# Side chains at the interface with a LysR family regulator

Our target is a LysR family transcriptional regulator from Actinomycetes, possibly just one domain of it.

Target sequence: MELRYLEYFVAVAEERSFTRAAARLHVVQSAVSAAIKTLERELRIEILRRTSREVALTEAGEVLLPRARAIIGGVREAIDAVDGVRGVVGGRYGWG

Starting minibinder: MSEEEEIIKEFKELLKEGKRAIKKALREGDIERAKEELERLFSENQGVDQRIYKLAEETGDERLKEIDEYINYVFFKIALGQLDEVLEEIKND

Computed backbone of the complex, before any changes:
Amino acid sequence: MELRYLEYFVAVAEERSFTRAAARLHVVQSAVSAAIKTLERELRIEILRRTSREVALTEAGEVLLPRARAIIGGVREAIDAVDGVRGVVGGRYGWG
Amino acid sequence: MSEEEEIIKEFKELLKEGKRAIKKALREGDIERAKEELERLFSENQGVDQRIYKLAEETGDERLKEIDEYINYVFFKIALGQLDEVLEEIKND
């Protein structure tokens, strides 16, 4: 399970479109498709389905989405916390 | 020629060449090569797919929007491993 797969899943779920998700993520669409395929294989269940003209979530996808968001947010918070230490050391002592 | 007409022409040329390769593989009974060629067509297009999406958003051109919808349909099928349906559509095209 890679963080990238969750990020791509969240983007597709929110955009309801592979091209919009790829644009948002700054990757090629094939990378998004590959990530979803791998994620579904690892979870052994489909998380996306298609309605008439757009992407939608399966029941499994609905369960995954809020948890994927929390995982991604937790990683961002960890990075921000480390950056905060660097800013306190460099900025506070250099602030004067 | 407008930027919209230029990108539509570029997409149509890519599609024509890709469909030729796919149809050749299908005539030879090589379904796996046909799938590889289909994925190549939509993965190795030098950013034409993104340019179509961006220009469709900027201009509202209905031809570009329709092409973008088709591109999304194919990427969805690739993501679900359901390429046989796309190959059948191309075969009958």
């Amino acid at each position: 399970m890679e963080l990238r797969y969750l990020e791509y899943f969240v983007a597709v779920a929110e955009e309801r479109s592979f091209t919009r998700a790829a644009a948002r993520l700054h990757v090629v669409q094939s990378a998004v498709s590959a990530a979803i395929k791998t994620l579904e294989r690892e979870l052994r269940i489909e998380i996306l389905r298609r309605t008439s003209r757009e992407v939608a979530l399966t029941e499994a996808g609905e369960v995954l989405l809020p948890r994927a968001r929390a995982i991604i947010g937790g990683v961002r918070e960890a990075i921000d916390a480390v950056d905060g230490v660097r800013g306190v050391v460099g900025g506070r002592y250099g602030w004067g | 020629m407008s930027e919209e007409e230029e990108i539509i022409k570029e997409f149509k040329e890519l599609l024509k060449e890709g469909k030729r390769a796919i149809k050749k593989a299908l005539r030879e009974g090589d379904i796996e090569r046909a799938k590889e060629e289909l994925e190549r067509l939509f993965s190795e297009n030098q950013g034409v797919d993104q340019r179509i999406y961006k220009l469709a958003e900027e201009t509202g051109d209905e031809r570009l929007k329709e092409i973008d919808e088709y591109i999304n349909y194919v990427f969805f099928k690739i993501a679900l491993g359901q390429l046989d349906e796309v190959l059948e559509e191309i075969k009958n095209d």

Every structure and binding outcome here comes from computation, and nothing has been measured.

## The binder's third helix and its surroundings

After Asn72Gln, the binder is predicted to hold the target more loosely than the starting design does. The binder's Asn72, on helix 3, hydrogen bonds to the target's Ser17 and Thr19 and to the backbone of Phe18 and Thr19. Glutamine yields no reliable pose. It offers the same amide one carbon farther out, so this network probably depends on reach. We keep asparagine.

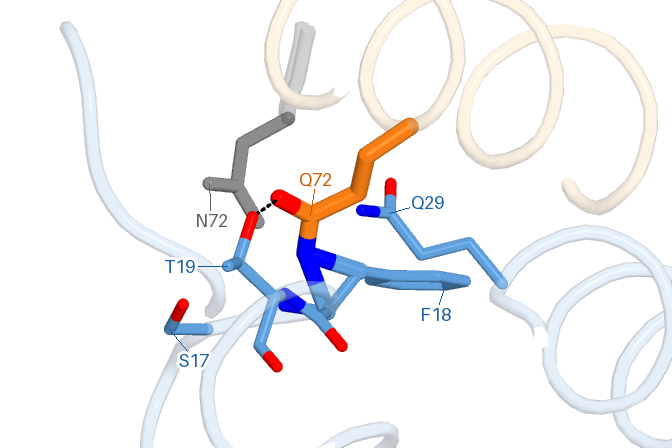
Asn72Gln beside the target's Ser17, Phe18, Thr19 and Gln29, with the old side chain gray, the new one orange and target residues blue. Here and below, any dashes link polar atoms that lie close in one sampled model; a bond that most other predictions lack is treated as absent in the text.

With Leu80Lys, the modelled binder takes to the target far more readily. Leucine, on helix 3, only grazes the target's Glu40 and Leu48. Lysine lies against Glu40, forms salt bridges with Glu40 and Glu46, and hydrogen bonds to the backbone of Leu48. A long, positive side chain suits this acidic patch, apparently outweighing the contacts the binder's Gln50 loses with the target's Gln29. This becomes the best design so far.

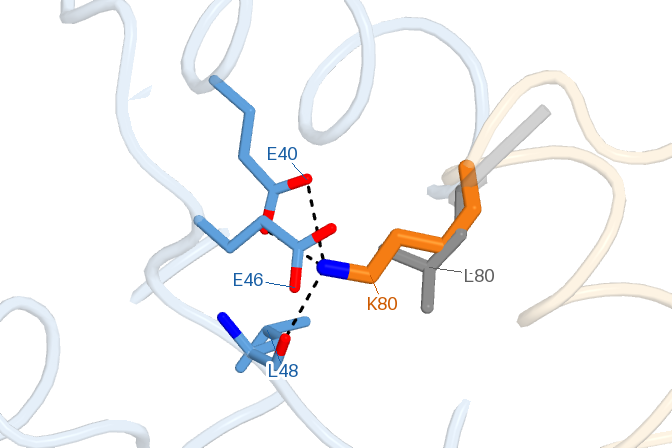
Leu80Lys with the target's Glu40, Glu46 and Leu48.

For Gln46Ser, on the binder's helix 2, the prediction is essentially unaltered binding. Neither side chain makes steady contact with the target, so shortening it seems to cost nothing here. Glutamine stays.

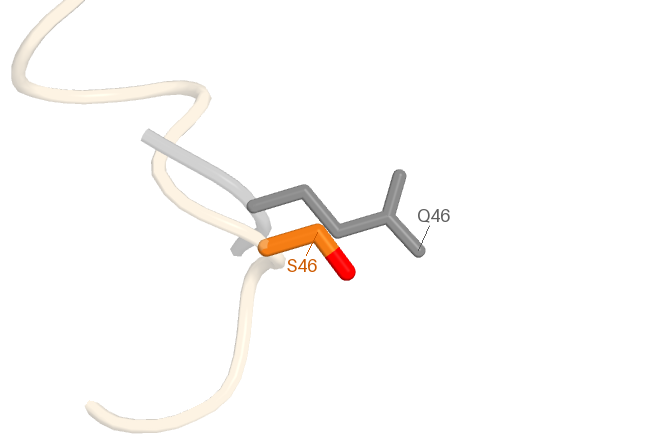
Gln46Ser, with no target residue close enough to draw.

When we consider Phe75Met, binding is expected to stay level with the best design so far. On helix 3, methionine keeps the ring's packing against the target's Phe18 and Gln29, and the backbone hydrogen bond to Ser33 survives. Contact with Ser30 goes, while helix 2 gains a little packing. A flexible hydrophobic side chain can apparently stand in, but we retain phenylalanine.

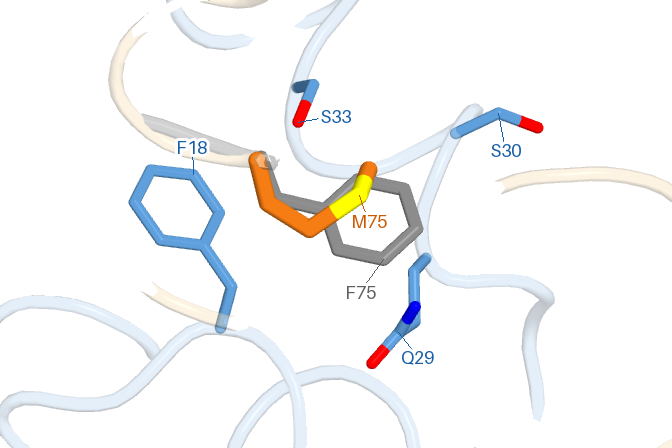
Phe75Met with the target's Phe18, Gln29, Ser30 and Ser33.

It would seem that Phe76Val leaves predicted affinity much lower. The binder's Phe76 rests against the target's Phe18, Leu48, Arg49 and Arg50, and with valine there is no dependable pose. Valine is hydrophobic too, but probably too short to cover that surface. Phe76 remains.

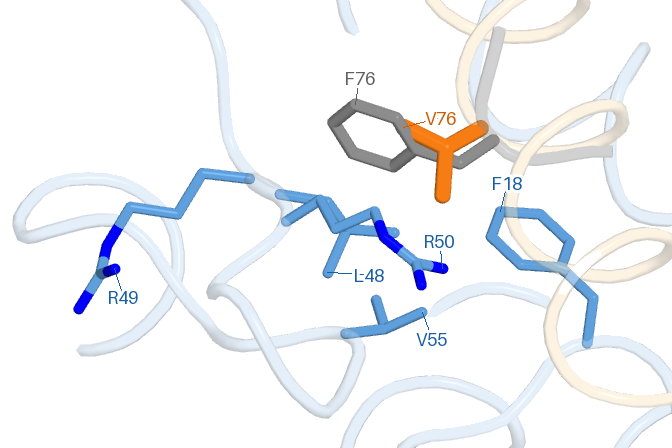
Phe76Val with the target's Phe18, Leu48, Arg49, Arg50 and Val55.

After Gly81Glu, the computed grip is far looser than that of the best design so far. This glycine, in the loop after helix 3, just brushes the target's Lys37. You might imagine a salt bridge, but the variant cannot be placed with confidence. The contacts don't explain why; perhaps the loop needs a backbone shape that glycine adopts most easily. We keep it.

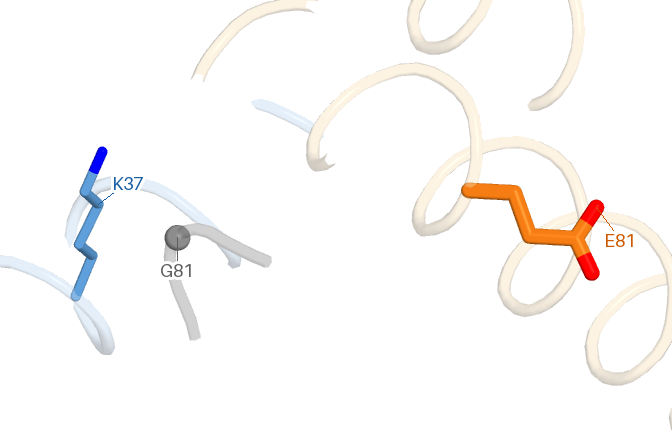
Gly81Glu near the target's Lys37, with the variant laid onto the earlier design's pose.

With Ile78Met, the binder is predicted to engage the target more readily. Isoleucine, on helix 3, touches the target's Ser33, whereas methionine reaches Ser30 as well. The binder's Tyr53 also gains packing against the target's Ala23. A longer, unbranched side chain may lie better along this target helix. We carry Met78 forward with Lys80.

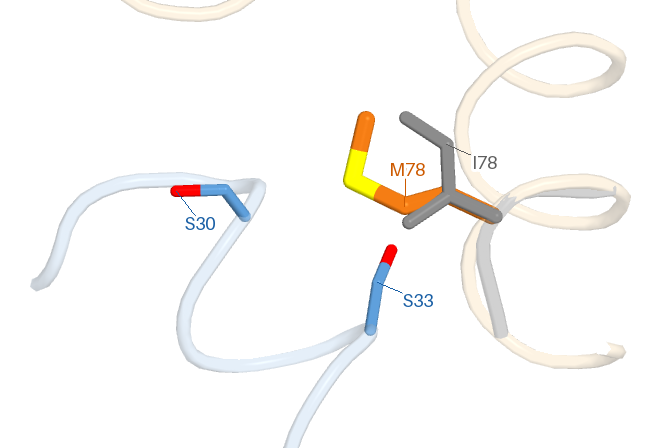
Ile78Met with the target's Ser30 and Ser33.

The calculation for Tyr73Glu gives impaired binding. The tyrosine, on helix 3, lies against the target's Arg50. Glutamate hardly reaches that arginine, and the binder's Met78 loses both its serine contacts. A broad ring seems to serve better here than an opposite charge that finds no salt bridge. Tyrosine stays.

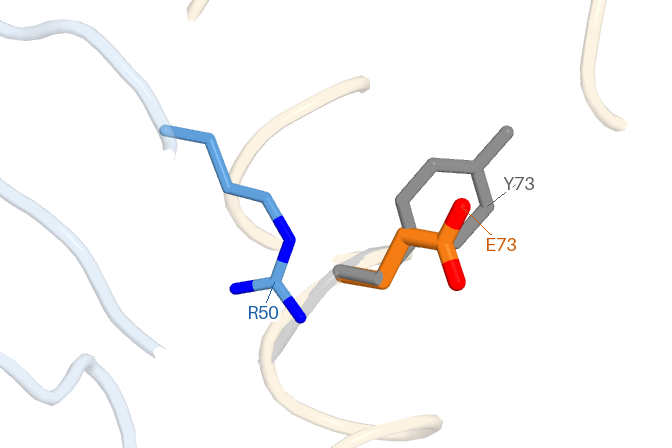
Tyr73Glu with the target's Arg50.

## Facing the target's Ser17 to Ser33

Once we revisit Gln46Ser, now with Met78 present, binding is expected to stay about level. Again neither residue keeps in touch with the target, and we leave glutamine in place.

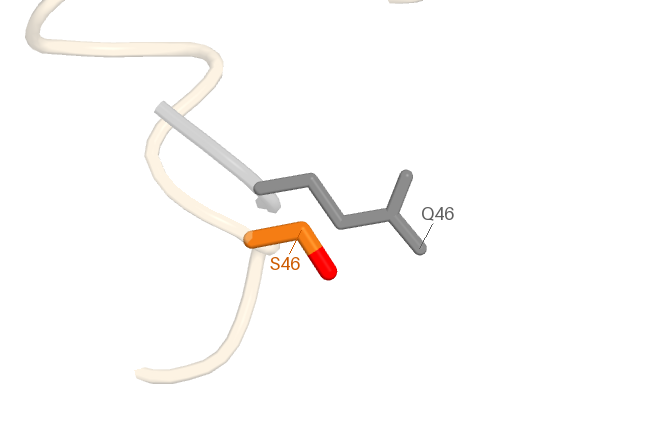
Gln46Ser in the Met78 design, with no target residue near enough to show.

Tyr53Ala appears to leave predicted affinity about where it was. The tyrosine, on helix 2, covers the target's Thr19, Arg20 and Ala23, while alanine merely skims Thr19. The binder's Gln50 also loses its hydrogen bond to the Thr19 backbone. Visible contacts, then, need not contribute much. We do not adopt the replacement.

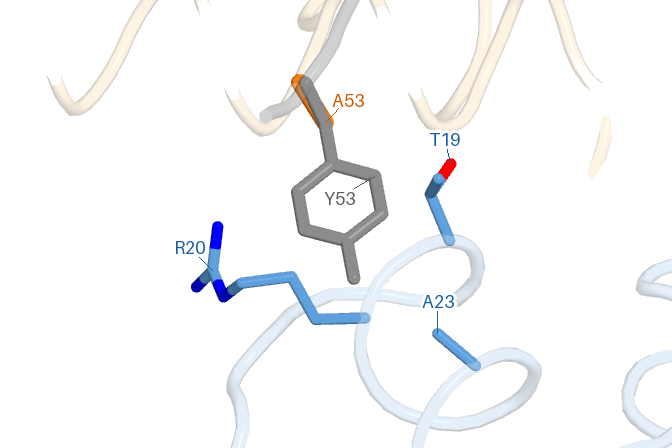
Tyr53Ala with the target's Thr19, Arg20 and Ala23.

After Asn72Ser, the binder is modelled to hold on much more loosely than the best design so far. Of asparagine's network with the target's Ser17, Phe18 and Thr19, serine keeps only the hydrogen bond to the Phe18 backbone. Recall that the longer glutamine also loses ground. The site seems to need both an amide and the length of asparagine, which we keep.

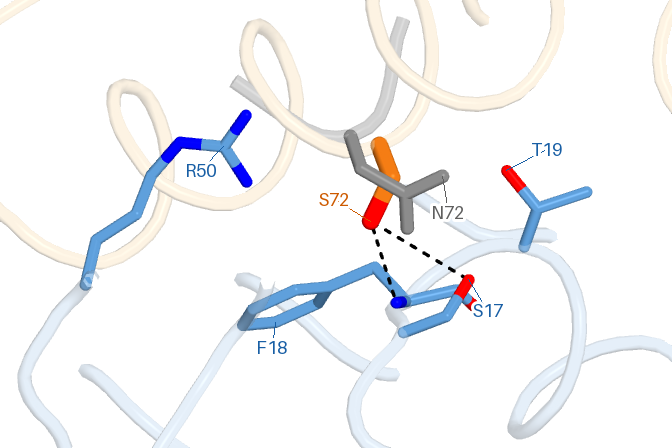
Asn72Ser with the target's Ser17, Phe18, Thr19 and Arg50.

With Glu57Phe/Asp68Tyr/Phe75Leu, the binder is expected to bind less readily. On helix 2, Phe57 gives up glutamate's salt bridge to the target's Arg20. On helix 3, Tyr68 trades aspartate's hydrogen bond to Thr19 for packing there and a hydrogen bond to Ser17. Leu75 keeps the ring's contacts except Ser30. Elsewhere, the binder gains contacts with Gln29 and loses some from its Tyr53 and Asn72. The lost polar pairings may matter, but we cannot single out a replacement, and we take none.

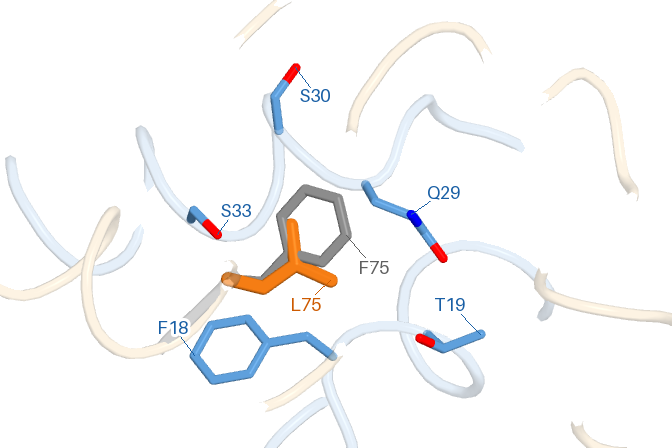
Phe75Leu with the target's Phe18, Thr19, Gln29, Ser30 and Ser33.

## From the target's strands to the binder's first two helices

For Phe76Tyr, the computed result is essentially unchanged binding. Tyrosine still lies against the target's Phe18, Arg49 and Arg50, though no longer Leu48. The ring presumably preserves the coverage that valine cannot supply, and the hydroxyl adds no hydrogen bond to the target. We stay with phenylalanine.

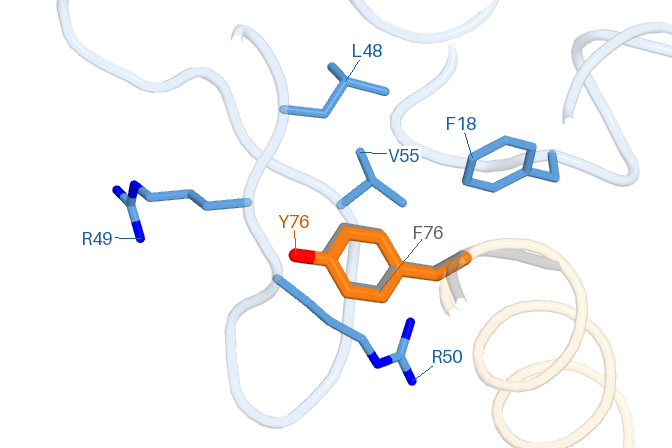
Phe76Tyr with the target's Phe18, Leu48, Arg49, Arg50 and Val55.

When we turn to Leu14Ala, binding is expected to increase over the best design so far. Neither residue, on helix 1, steadily touches the target. Yet the binder's Gln46 now packs against the target's Val28 and hydrogen bonds to the backbone of Val27 and Gln29, while the binder's Gln50 loses its bond to Thr19. The smaller side chain may let helix 2 settle differently. We carry Ala14 forward.

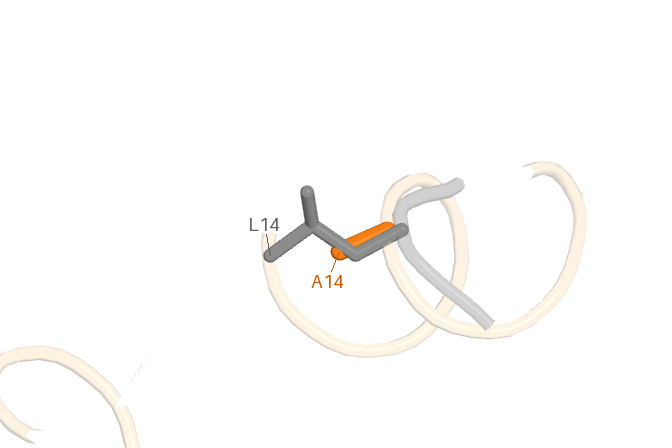
Leu14Ala, with no target residue close enough to draw.

It would seem that Ser43Val leaves modelled affinity much as it was. Serine, on helix 2, hydrogen bonds to the target's Ser30, which valine only grazes. The binder's Gln50 regains its bond to the Thr19 backbone but loses packing on Ala23. These small changes may offset each other. Serine stays.

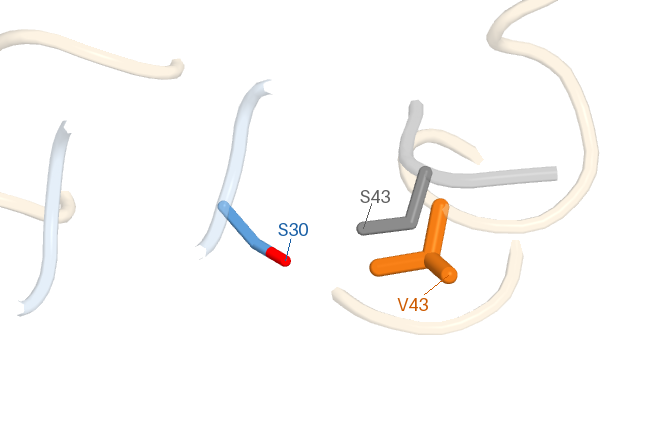
Ser43Val with the target's Ser30.

After Gln46Asn/Tyr53Phe/Phe76Met, the predicted hold is looser than that of the best design so far. Asn46 loses glutamine's contacts with the target's Val27, Val28 and Gln29. Phe53 packs as tyrosine does, and Met76 exchanges the target's Leu48 for Val55 while keeping its other neighbours. The binder's Gln50 recovers its Thr19 bond. The losses at position 46 or the missing ring at 76 could be responsible, but this variant cannot separate them. We keep none of it.

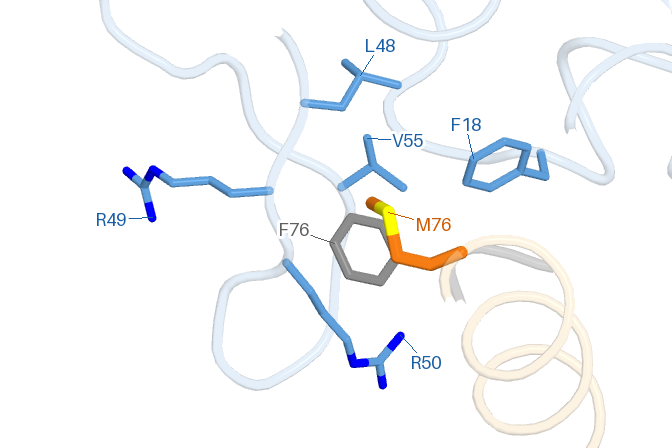
Phe76Met with the target's Phe18, Leu48, Arg49, Arg50 and Val55.

With Phe42Met/Gln46Ser/Asp49Phe, all on helix 2, the binder is predicted to bind more readily. Met42 loses phenylalanine's faint touch on the target's Gln29. Ser46 drops the bond to Val27 but packs against Val28 and hydrogen bonds to Gln29 through both side chain and backbone. Phe49 replaces aspartate's hydrogen bond to Gln29 with packing. Elsewhere, the binder's Asn72 gains packing on Thr19, while its Gln50 and Met78 lose theirs. The set may fit better around Gln29, though no single replacement earns the credit: serine alone is neutral in the earlier designs, where position 46 makes no steady contact. We adopt all three.

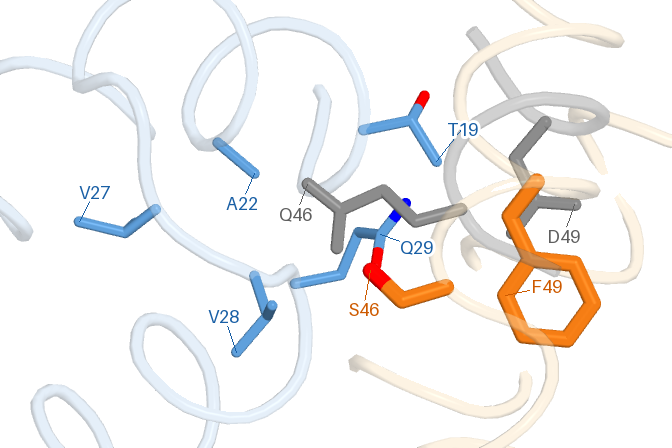
Gln46Ser and Asp49Phe with the target's Thr19, Ala22, Val27, Val28 and Gln29.

## The interface as a whole

That variant is our best overall, with a confidently modelled interface and far better predicted binding than the start. It carries Leu14Ala/Phe42Met/Gln46Ser/Asp49Phe/Ile78Met/Leu80Lys.

Final sequence: MSEEEEIIKEFKEALKEGKRAIKKALREGDIERAKEELERLMSENSGVFQRIYKLAEETGDERLKEIDEYINYVFFKMAKGQLDEVLEEIKND

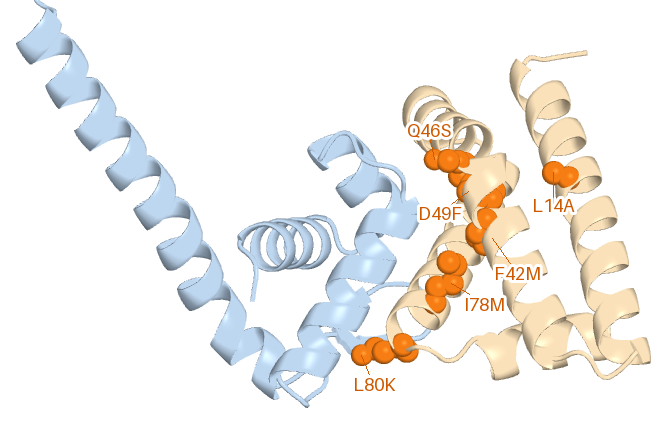
The whole final complex, with the target pale blue, the binder pale orange and side chains that differ from the start as orange spheres.

So what does this target want? The predictions favor an interface carried by the binder's helix 3: asparagine at 72 for the target's Ser17 to Thr19, an aromatic ring at 76 against Phe18 and the neighbouring strand, and lysine at 80 for Glu40 and Glu46. They favor tyrosine over glutamate at 73, and accept phenylalanine or methionine at 75. Methionine helps at 78, although its contacts do not persist in the final model.

Beyond that helix, they favor alanine at 14, probably indirectly, and Met42, Ser46 and Phe49 as a set near the target's Gln29. Binder positions 43 and 53 look forgiving. They advise against lengthening or shortening Asn72, shrinking Phe76 to valine, or putting glutamate at 73 or 81 just because a positive target residue lies nearby.